Nanobody replacements against a Burkholderia DUF4259 domain-containing protein

Target, the DUF4259 domain-containing protein: MGAWGFEPWGNDESVSWFAKFIKSCNLTMVKDSFDNFNEADEVKYEQIRAACYILQFLAKPYIWQQDEKNGDAKKLLERGVEILGNMINPPNSKWTFLEMWDSEDGIIGSVESQIFELKKCLSEWKA

Starting nanobody binder: DVQLVESGGGLVQPGGSLRLSCAASESIASIRLLAWYRQGPGEQRELVAVIFSSGRRIYADSVKGRFTISRDNAKNMVYLLMSNLRPEDTAVYYCNRDVNGPWGQGTQVTVSS

Computed backbone of the complex, before any changes:
């Protein structure tokens, strides 16, 4: 059995388990959330936050199995950082996330934490 | 595009301190986040710290309590104060605002006796 590290992803048995687990998941919803995002539709903001939460755990090089239905994890992470960033620092008045939440510090902090986790995840992918 | 140039790296003994600097070519006051990354020999680039326009700072677990990110909007500078340095902190350090670069040349930090 091949092993190269002490982390759960540092051996062949665990990596194979992750691959089977990912195949059983309906990750199309994650990709669709990004493909269908529209800043004019307020329900989309919270859908993106949920999808990004899933990404921070599953969009790892040793877990994520990309195909046309699931999408490219690196691209989804990049898109997530962009959208989340615009939600708390709007580029124009079409972005109403902060108005939805009355600019509460709690929601801004929550989104900032998500951005950090996505950037951490993205850095694990090779350029 | 804003150009970001890293400096302040060097050779330091374990337990030592070092302050890295990142000079921006234009105002950073409107930049919503700035970050430090590092890349050790043969390793992937790792996110180290982020400072948001709100002033909130978030750190990777590996450096929490030892490193401090800060920004000086008046001088267009971002800093990384590193304390209690360990051999594992040996890396090229990069300052960046975006997830995919462009990356500067970075500044080398070497922690060894």
């Amino acid at each position: 059995m091949g092993a190269w590290g002490f982390e759960p992803w540092g051996n062949d048995e665990s990596v194979s388990w992750f691959a089977k687990f990912i195949k059983s998941c309906n990750l199309t919803m994650v990709k669709d959330s990004f493909d269908n995002f529209n800043e004019a539709d307020e329900v989309k903001y919270e859908q993106i936050r949920a999808a990004c939460y899933i990404l921070q755990f599953l969009a790892k090089p040793y877990i994520w199995q990309q195909d046309e239905k699931n999408g490219d994890a690196k691209k989804l992470l990049e898109r997530g950082v962009e959208i989340l960033g615009n939600m708390i620092n709007p580029p124009n008045s079409k972005w109403t996330f902060l108005e939805m939440w009355d600019s509460e510090d709690g929601i801004i902090g929550s989104v900032e934490s998500q951005i950090f986790e996505l950037k951490k995840c993205l850095s694990e992918w090779k350029a | 595009d804003v150009q970001l140039v890293e400096s302040g790296g060097g050779l330091v003994q374990p337990g030592g301190s070092l302050r890295l600097s990142c000079a921006a070519s234009e105002s950073i006051a409107s930049i919503r986040l700035l970050a430090w990354y590092r890349q050790g020999p043969g390793e992937q680039r790792e996110l180290v710290a982020v400072i948001f326009s709100s002033g909130r700072r978030i750190y990777a677990d590996s450096v929490k309590g030892r490193f401090t990110i800060s920004r000086d909007n008046a001088k267009n500078m971002v800093y990384l104060l590193m304390s209690n340095l360990r051999p594992e902190d040996t890396a090229v350090y990069y300052c960046n605002r975006d997830v995919n670069g462009p990356w500067g040349q970075g500044t080398q930090v070497t922690v060894s006796s």

The site was largely helical, lying between target Glu78 and Lys126. The binder met it with all three CDR loops and framework residues Tyr37, Gln44 and Leu47. Numbering is sequential along each chain, not by an antibody scheme. The structures and binding effects, however plausible, were computed rather than measured.

Mutant 1. With p.Arg56Pro in CDR2, the binder was predicted to bind far less readily than the start. Arg56 had formed a salt bridge with target Glu112 and hydrogen bonds to target Ser113 and the Gly109 backbone. Proline can supply none of these, and no reliable pose emerged.

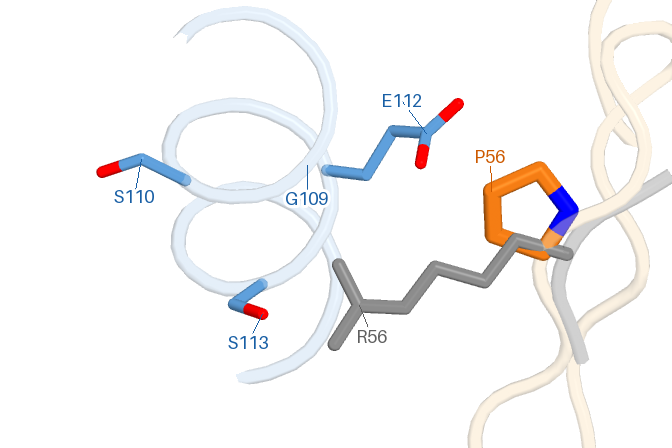
p.Arg56Pro laid onto the earlier pose, with the old side chain gray, the new one orange, and target Gly109, Glu112 and Ser113 blue. Only one of the repeated predictions is pictured each time, with dashes for its possible hydrogen bonds; only those that persist from model to model count as bonds in the text.

Mutant 2. The binder bearing p.Arg56Ile was predicted to stick far worse than the start. It could not be placed with confidence. Isoleucine lacks proline's backbone constraint, so the loss of arginine's polar contacts seemed a likely shared cause.

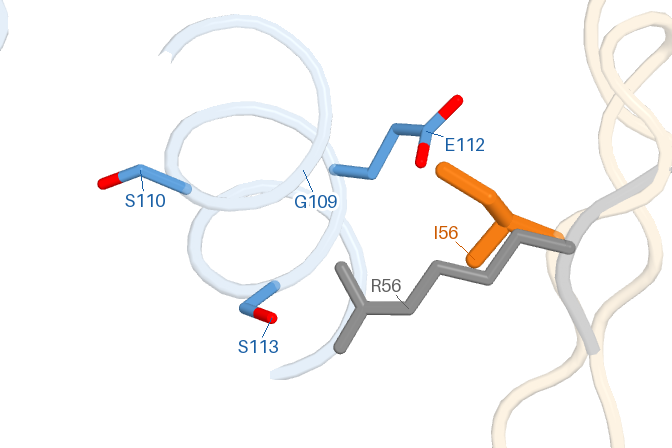
p.Arg56Ile laid onto the earlier pose, beside target Gly109, Glu112 and Ser113.

Mutant 3. The binder was modified through p.Leu33Ile in CDR1, and its predicted affinity rose. Leucine had rested against target Lys119; isoleucine kept that contact and also reached target Ile115. Moving the side-chain branch probably improved the hydrophobic fit. The replacement was kept.

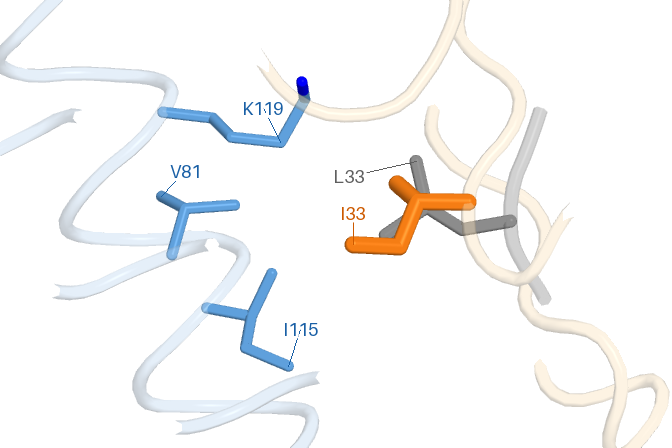
p.Leu33Ile with target Val81, Ile115 and Lys119.

Mutant 4. p.Arg56Gly was evaluated against the best design so far, and the computed call was unfavorable. Glycine gave up the salt bridge and hydrogen bonds, only grazing target Glu112. Binder Ile58 gained packing against target Glu112 and Ser113, which may have softened the loss.

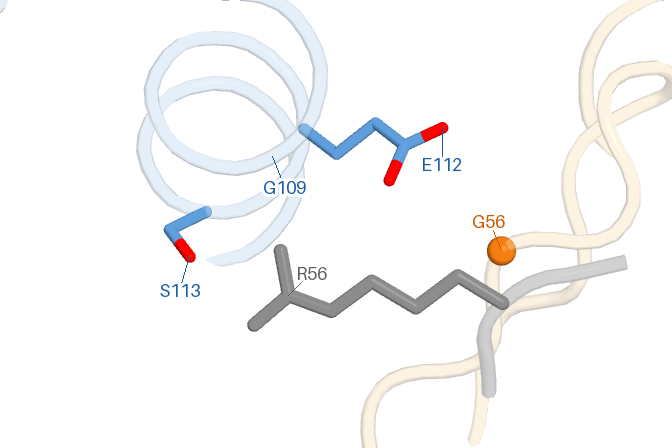
p.Arg56Gly with target Gly109, Glu112 and Ser113.

Mutant 5. The outcome of p.Val99Arg in CDR3 was a large predicted loss of binding. Valine had nestled against target Glu78 and Val81, whereas the mutant had no dependable pose. Arginine was perhaps too long for this spot, despite the acidic neighbors.

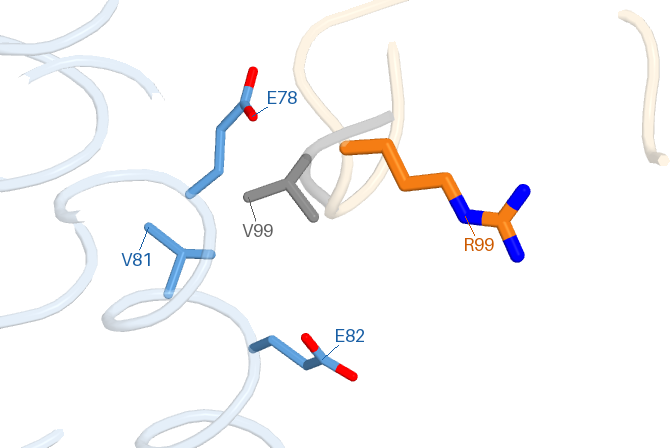
p.Val99Arg with target Glu78, Val81 and Glu82.

Mutant 6. Given p.Arg32Lys and p.Arg56Tyr, the binder was predicted to bind far less readily. In CDR1, Arg32 had touched target Gly85 and Asn89 and hydrogen-bonded to Asn86. No convincing pose remained. Earlier mutants cast suspicion on the removal of Arg56 and its salt bridge, but the two effects were not separated.

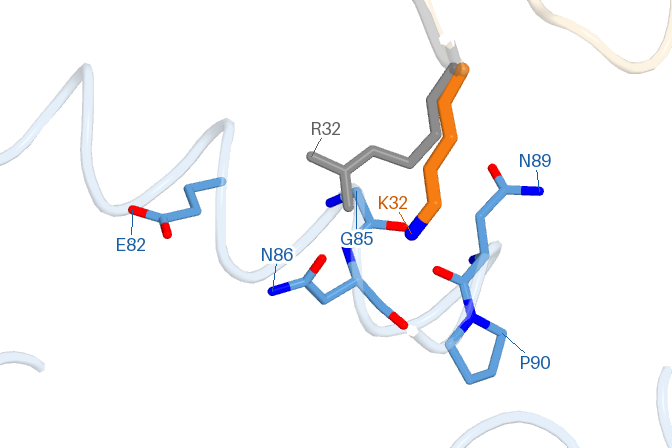
p.Arg32Lys laid onto the earlier pose, beside target Gly85, Asn86 and Asn89.

Mutant 7. The binder bearing p.Ser54Arg in CDR2 was predicted to stick better than the best design so far. Serine's hydrogen bond to target Glu112 gave way to a salt bridge with target Asp105 and packing against Ile108. Arginine's long stem and charged tip apparently suited this hydrophobic and acidic pair. It was carried forward.

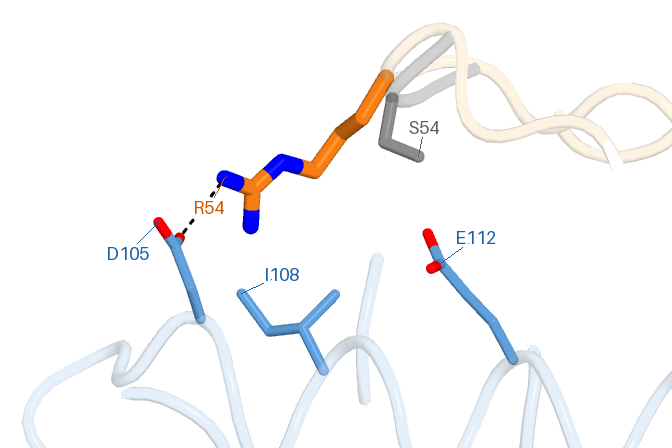
p.Ser54Arg with target Asp105, Ile108 and Glu112.

Mutant 8. CDR3 was modified through p.Asp98Ser, and predicted affinity fell. The Asp98 backbone had hydrogen-bonded to target Lys119, while serine made no lasting contact. Binder Tyr37 also lost its bond to that lysine, and binder Val99 moved from target Glu78 and Val81 to Leu122. The aspartate side chain may have helped position the loop.

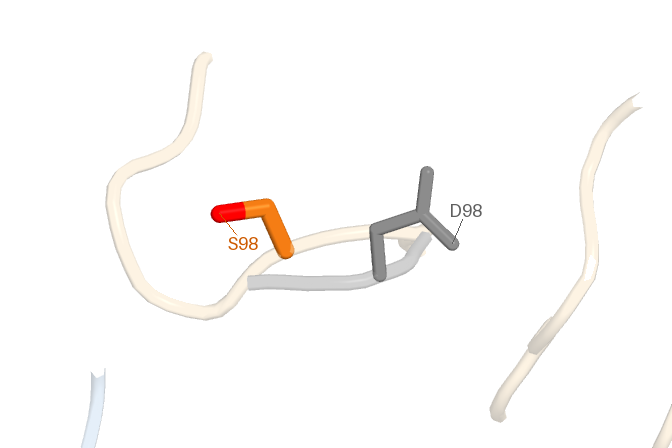
p.Asp98Ser with the old binder laid onto the new pose and no target residue near enough to draw.

Mutant 9. p.Ser53Gln in CDR2 was evaluated, and the computed call was neutral. Glutamine preserved the hydrogen bond to target Asn89 and added packing against it, to no evident benefit. Serine was retained.

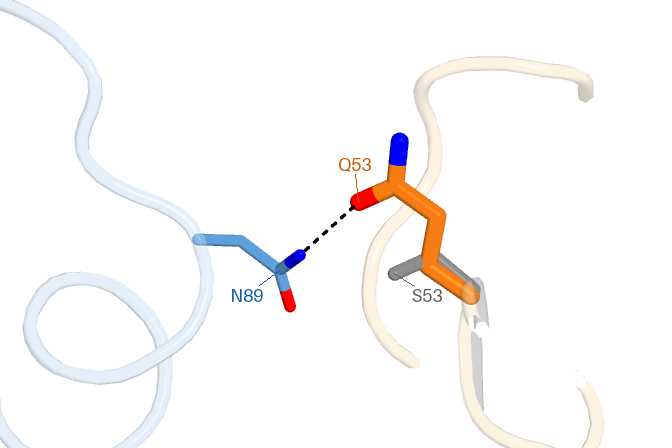
p.Ser53Gln with target Asn89.

Mutant 10. The outcome of p.Arg32Lys with p.Tyr59Val was a predicted gain in binding. Lysine kept the bond to target Asn86 and the packing against Asn89, but no longer lay against Gly85. Binder position 59, in CDR2, only brushed target Phe116 before and after. These contacts did not explain the gain, and neither replacement could be credited alone. Both were kept.

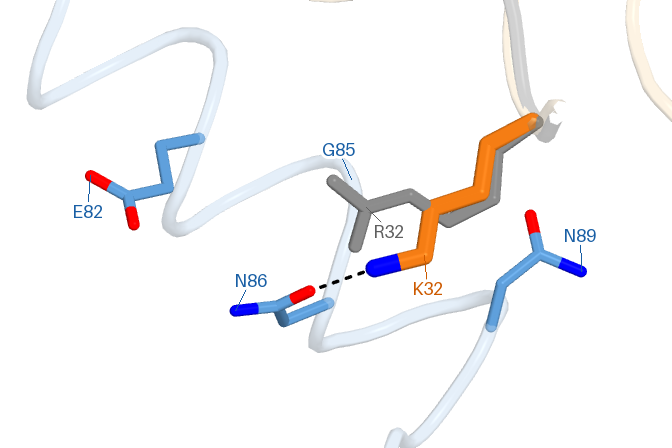
p.Arg32Lys with target Glu82, Gly85, Asn86 and Asn89.

Mutant 11. With p.Arg54Ile, the binder was predicted to bind far less readily. Isoleucine lost the salt bridge to target Asp105 and scarcely reached Ile108 or Glu112. Binder Arg56 took up the bridge but lost its hydrogen bonds to target Gly109 and Ser113, suggesting that the damage spread along the loop.

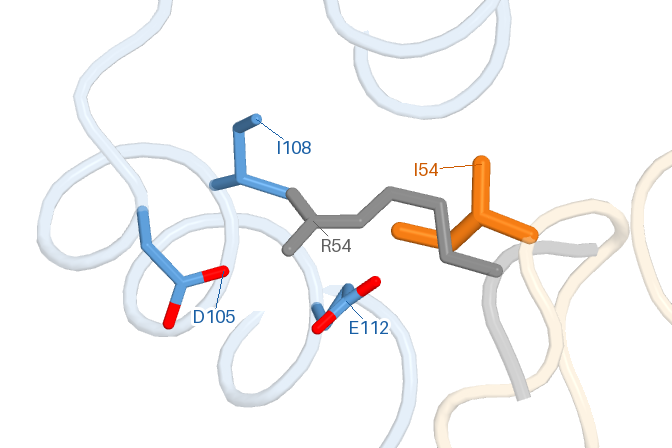
p.Arg54Ile with target Asp105, Ile108 and Glu112.

Mutant 12. The binder bearing p.Ile58Asp in CDR2 was predicted to stick worse than the best design so far. Aspartate still lay against target Phe116, but binder Arg54 and Arg56 lost their salt bridges to target Asp105 and Glu112. A carboxylate probably suited the aromatic surface poorly and may have diverted the arginines.

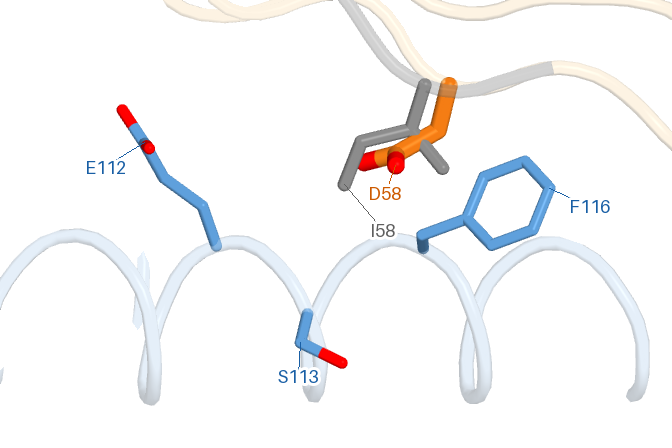
p.Ile58Asp with target Glu112, Ser113 and Phe116.

Mutant 13. CDR2 was modified through p.Phe52His, and predicted affinity fell sharply. Phenylalanine had covered target Glu112 and Ile115; with histidine, no trustworthy pose was found. The smaller, more polar ring presumably could not replace that packing.

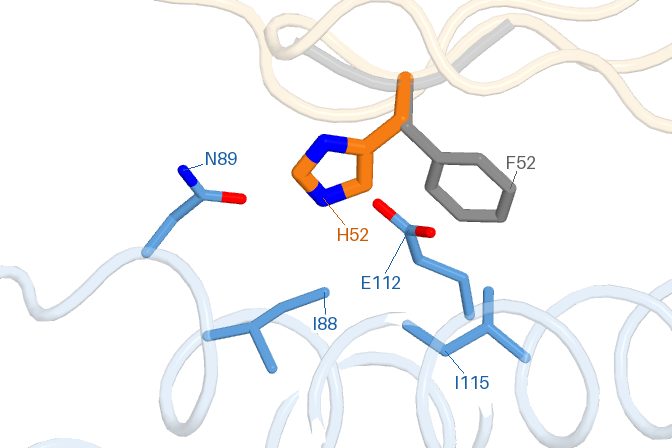
p.Phe52His laid onto the earlier pose, beside target Ile88, Asn89, Glu112 and Ile115.

Mutant 14. p.Arg54Met and p.Ile58Met were evaluated together, and the computed call was unfavorable. Met54 still touched target Ile108 but could not pair with Asp105, while Met58 kept target Phe116 and added Ser113. The missing charge was a plausible cause, though neither replacement was tested alone.

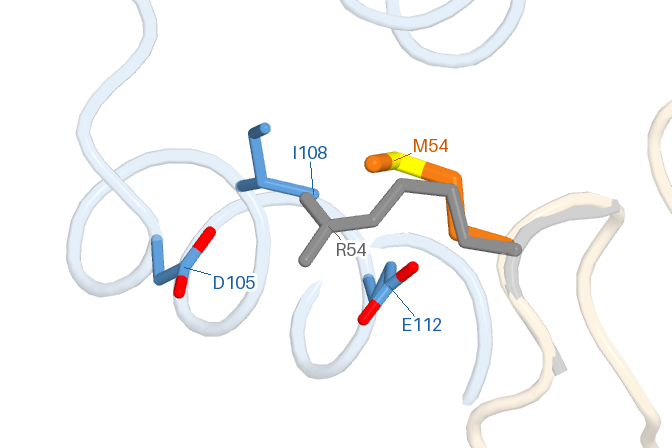
p.Arg54Met with target Asp105, Ile108 and Glu112.

Mutant 15. The outcome of p.Ser30Gly in CDR1 was no real change in predicted binding. Neither residue held a steady contact with the target, which probably explained the indifference. The replacement was not kept.

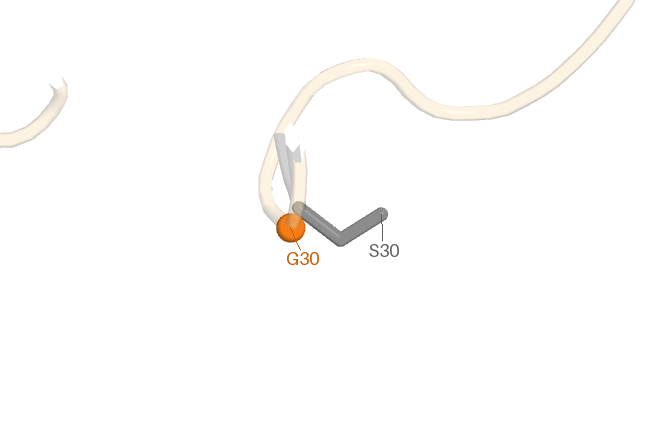
p.Ser30Gly, with no target residue near enough to draw.

Mutant 16. With p.Ile58Thr, the binder was predicted to bind less readily. Threonine still met target Phe116, but binder Arg54 lost its bridge to target Asp105, and binder Arg56 its hydrogen bonds to target Gly109 and Ser113. As with aspartate, a polar residue here seemed to unsettle the arginines, this time without a charge.

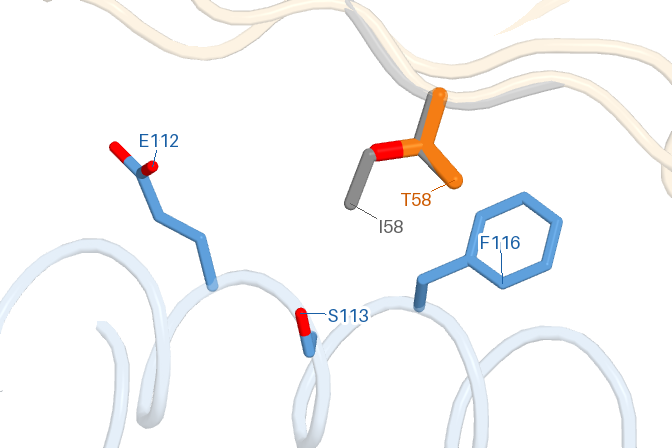
p.Ile58Thr with target Glu112, Ser113 and Phe116.

Mutant 17. The binder bearing p.Ser53Asp and p.Arg56Leu was predicted to stick far worse than the best design so far. The pose shifted: Asp53 lost the bond to target Asn89, and Leu56 settled against target Ile88 and Asn89 instead of arginine's former partners. Binder Lys32 and Gln44 lost their hydrogen bonds too, and new contacts from binder Phe52 and Arg54 evidently did not compensate. The loss could not be assigned to either replacement alone.

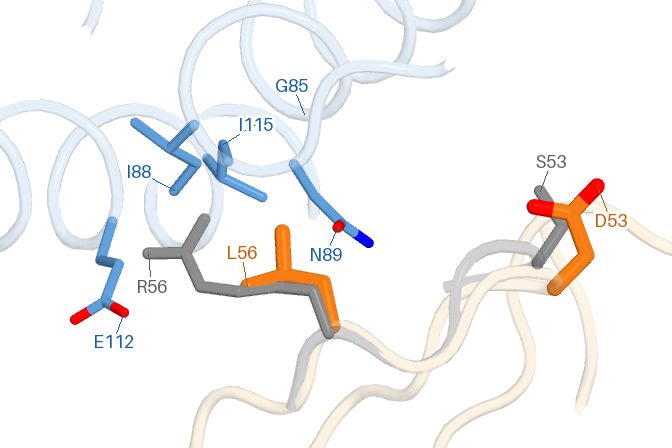
p.Arg56Leu and p.Ser53Asp with the old binder laid onto the new pose, beside target Ile88, Asn89 and Glu112.

The best design overall was mutant 10, carrying p.Arg32Lys, p.Leu33Ile, p.Ser54Arg and p.Tyr59Val. It was predicted to bind far better than the start, with a confidently modelled interface.

Final sequence: DVQLVESGGGLVQPGGSLRLSCAASESIASIKILAWYRQGPGEQRELVAVIFSRGRRIVADSVKGRFTISRDNAKNMVYLLMSNLRPEDTAVYYCNRDVNGPWGQGTQVTVSS

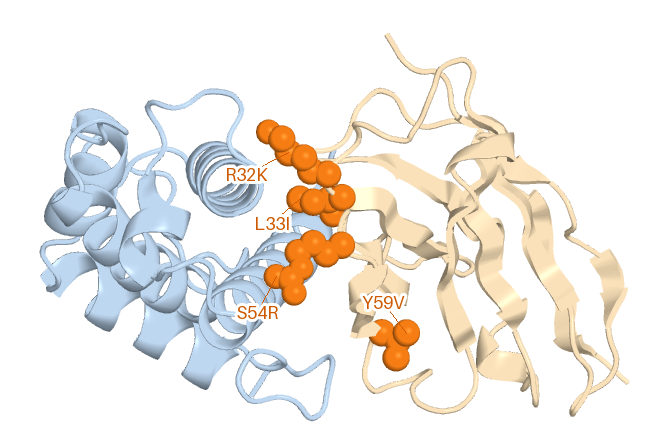
The final complex, with the target pale blue, the binder pale orange and side chains that differ from the start as orange spheres.

The predictions favored arginines at binder positions 54 and 56, paired with target Asp105 and Glu112, with Arg56 also bonding to target Gly109 and Ser113. Beside them they favored hydrophobic side chains: binder Phe52 and Ile33 against target Ile115, and binder Ile58 against target Phe116. In CDR3, they preferred Asp98, its backbone bonded to target Lys119, and the compact Val99 against target Val81. The contacts of binder Tyr37, Gln44, Leu47 and Val50 persisted in the final design, but those positions were never varied.

There was some latitude at binder position 53, where glutamine served as well as serine, and at position 30, while Lys32 and Val59 were favored as a pair. The predictions argued against removing either CDR2 arginine, putting polar residues at 52 or 58, shortening 98 to serine, or placing a long, charged side chain at 99.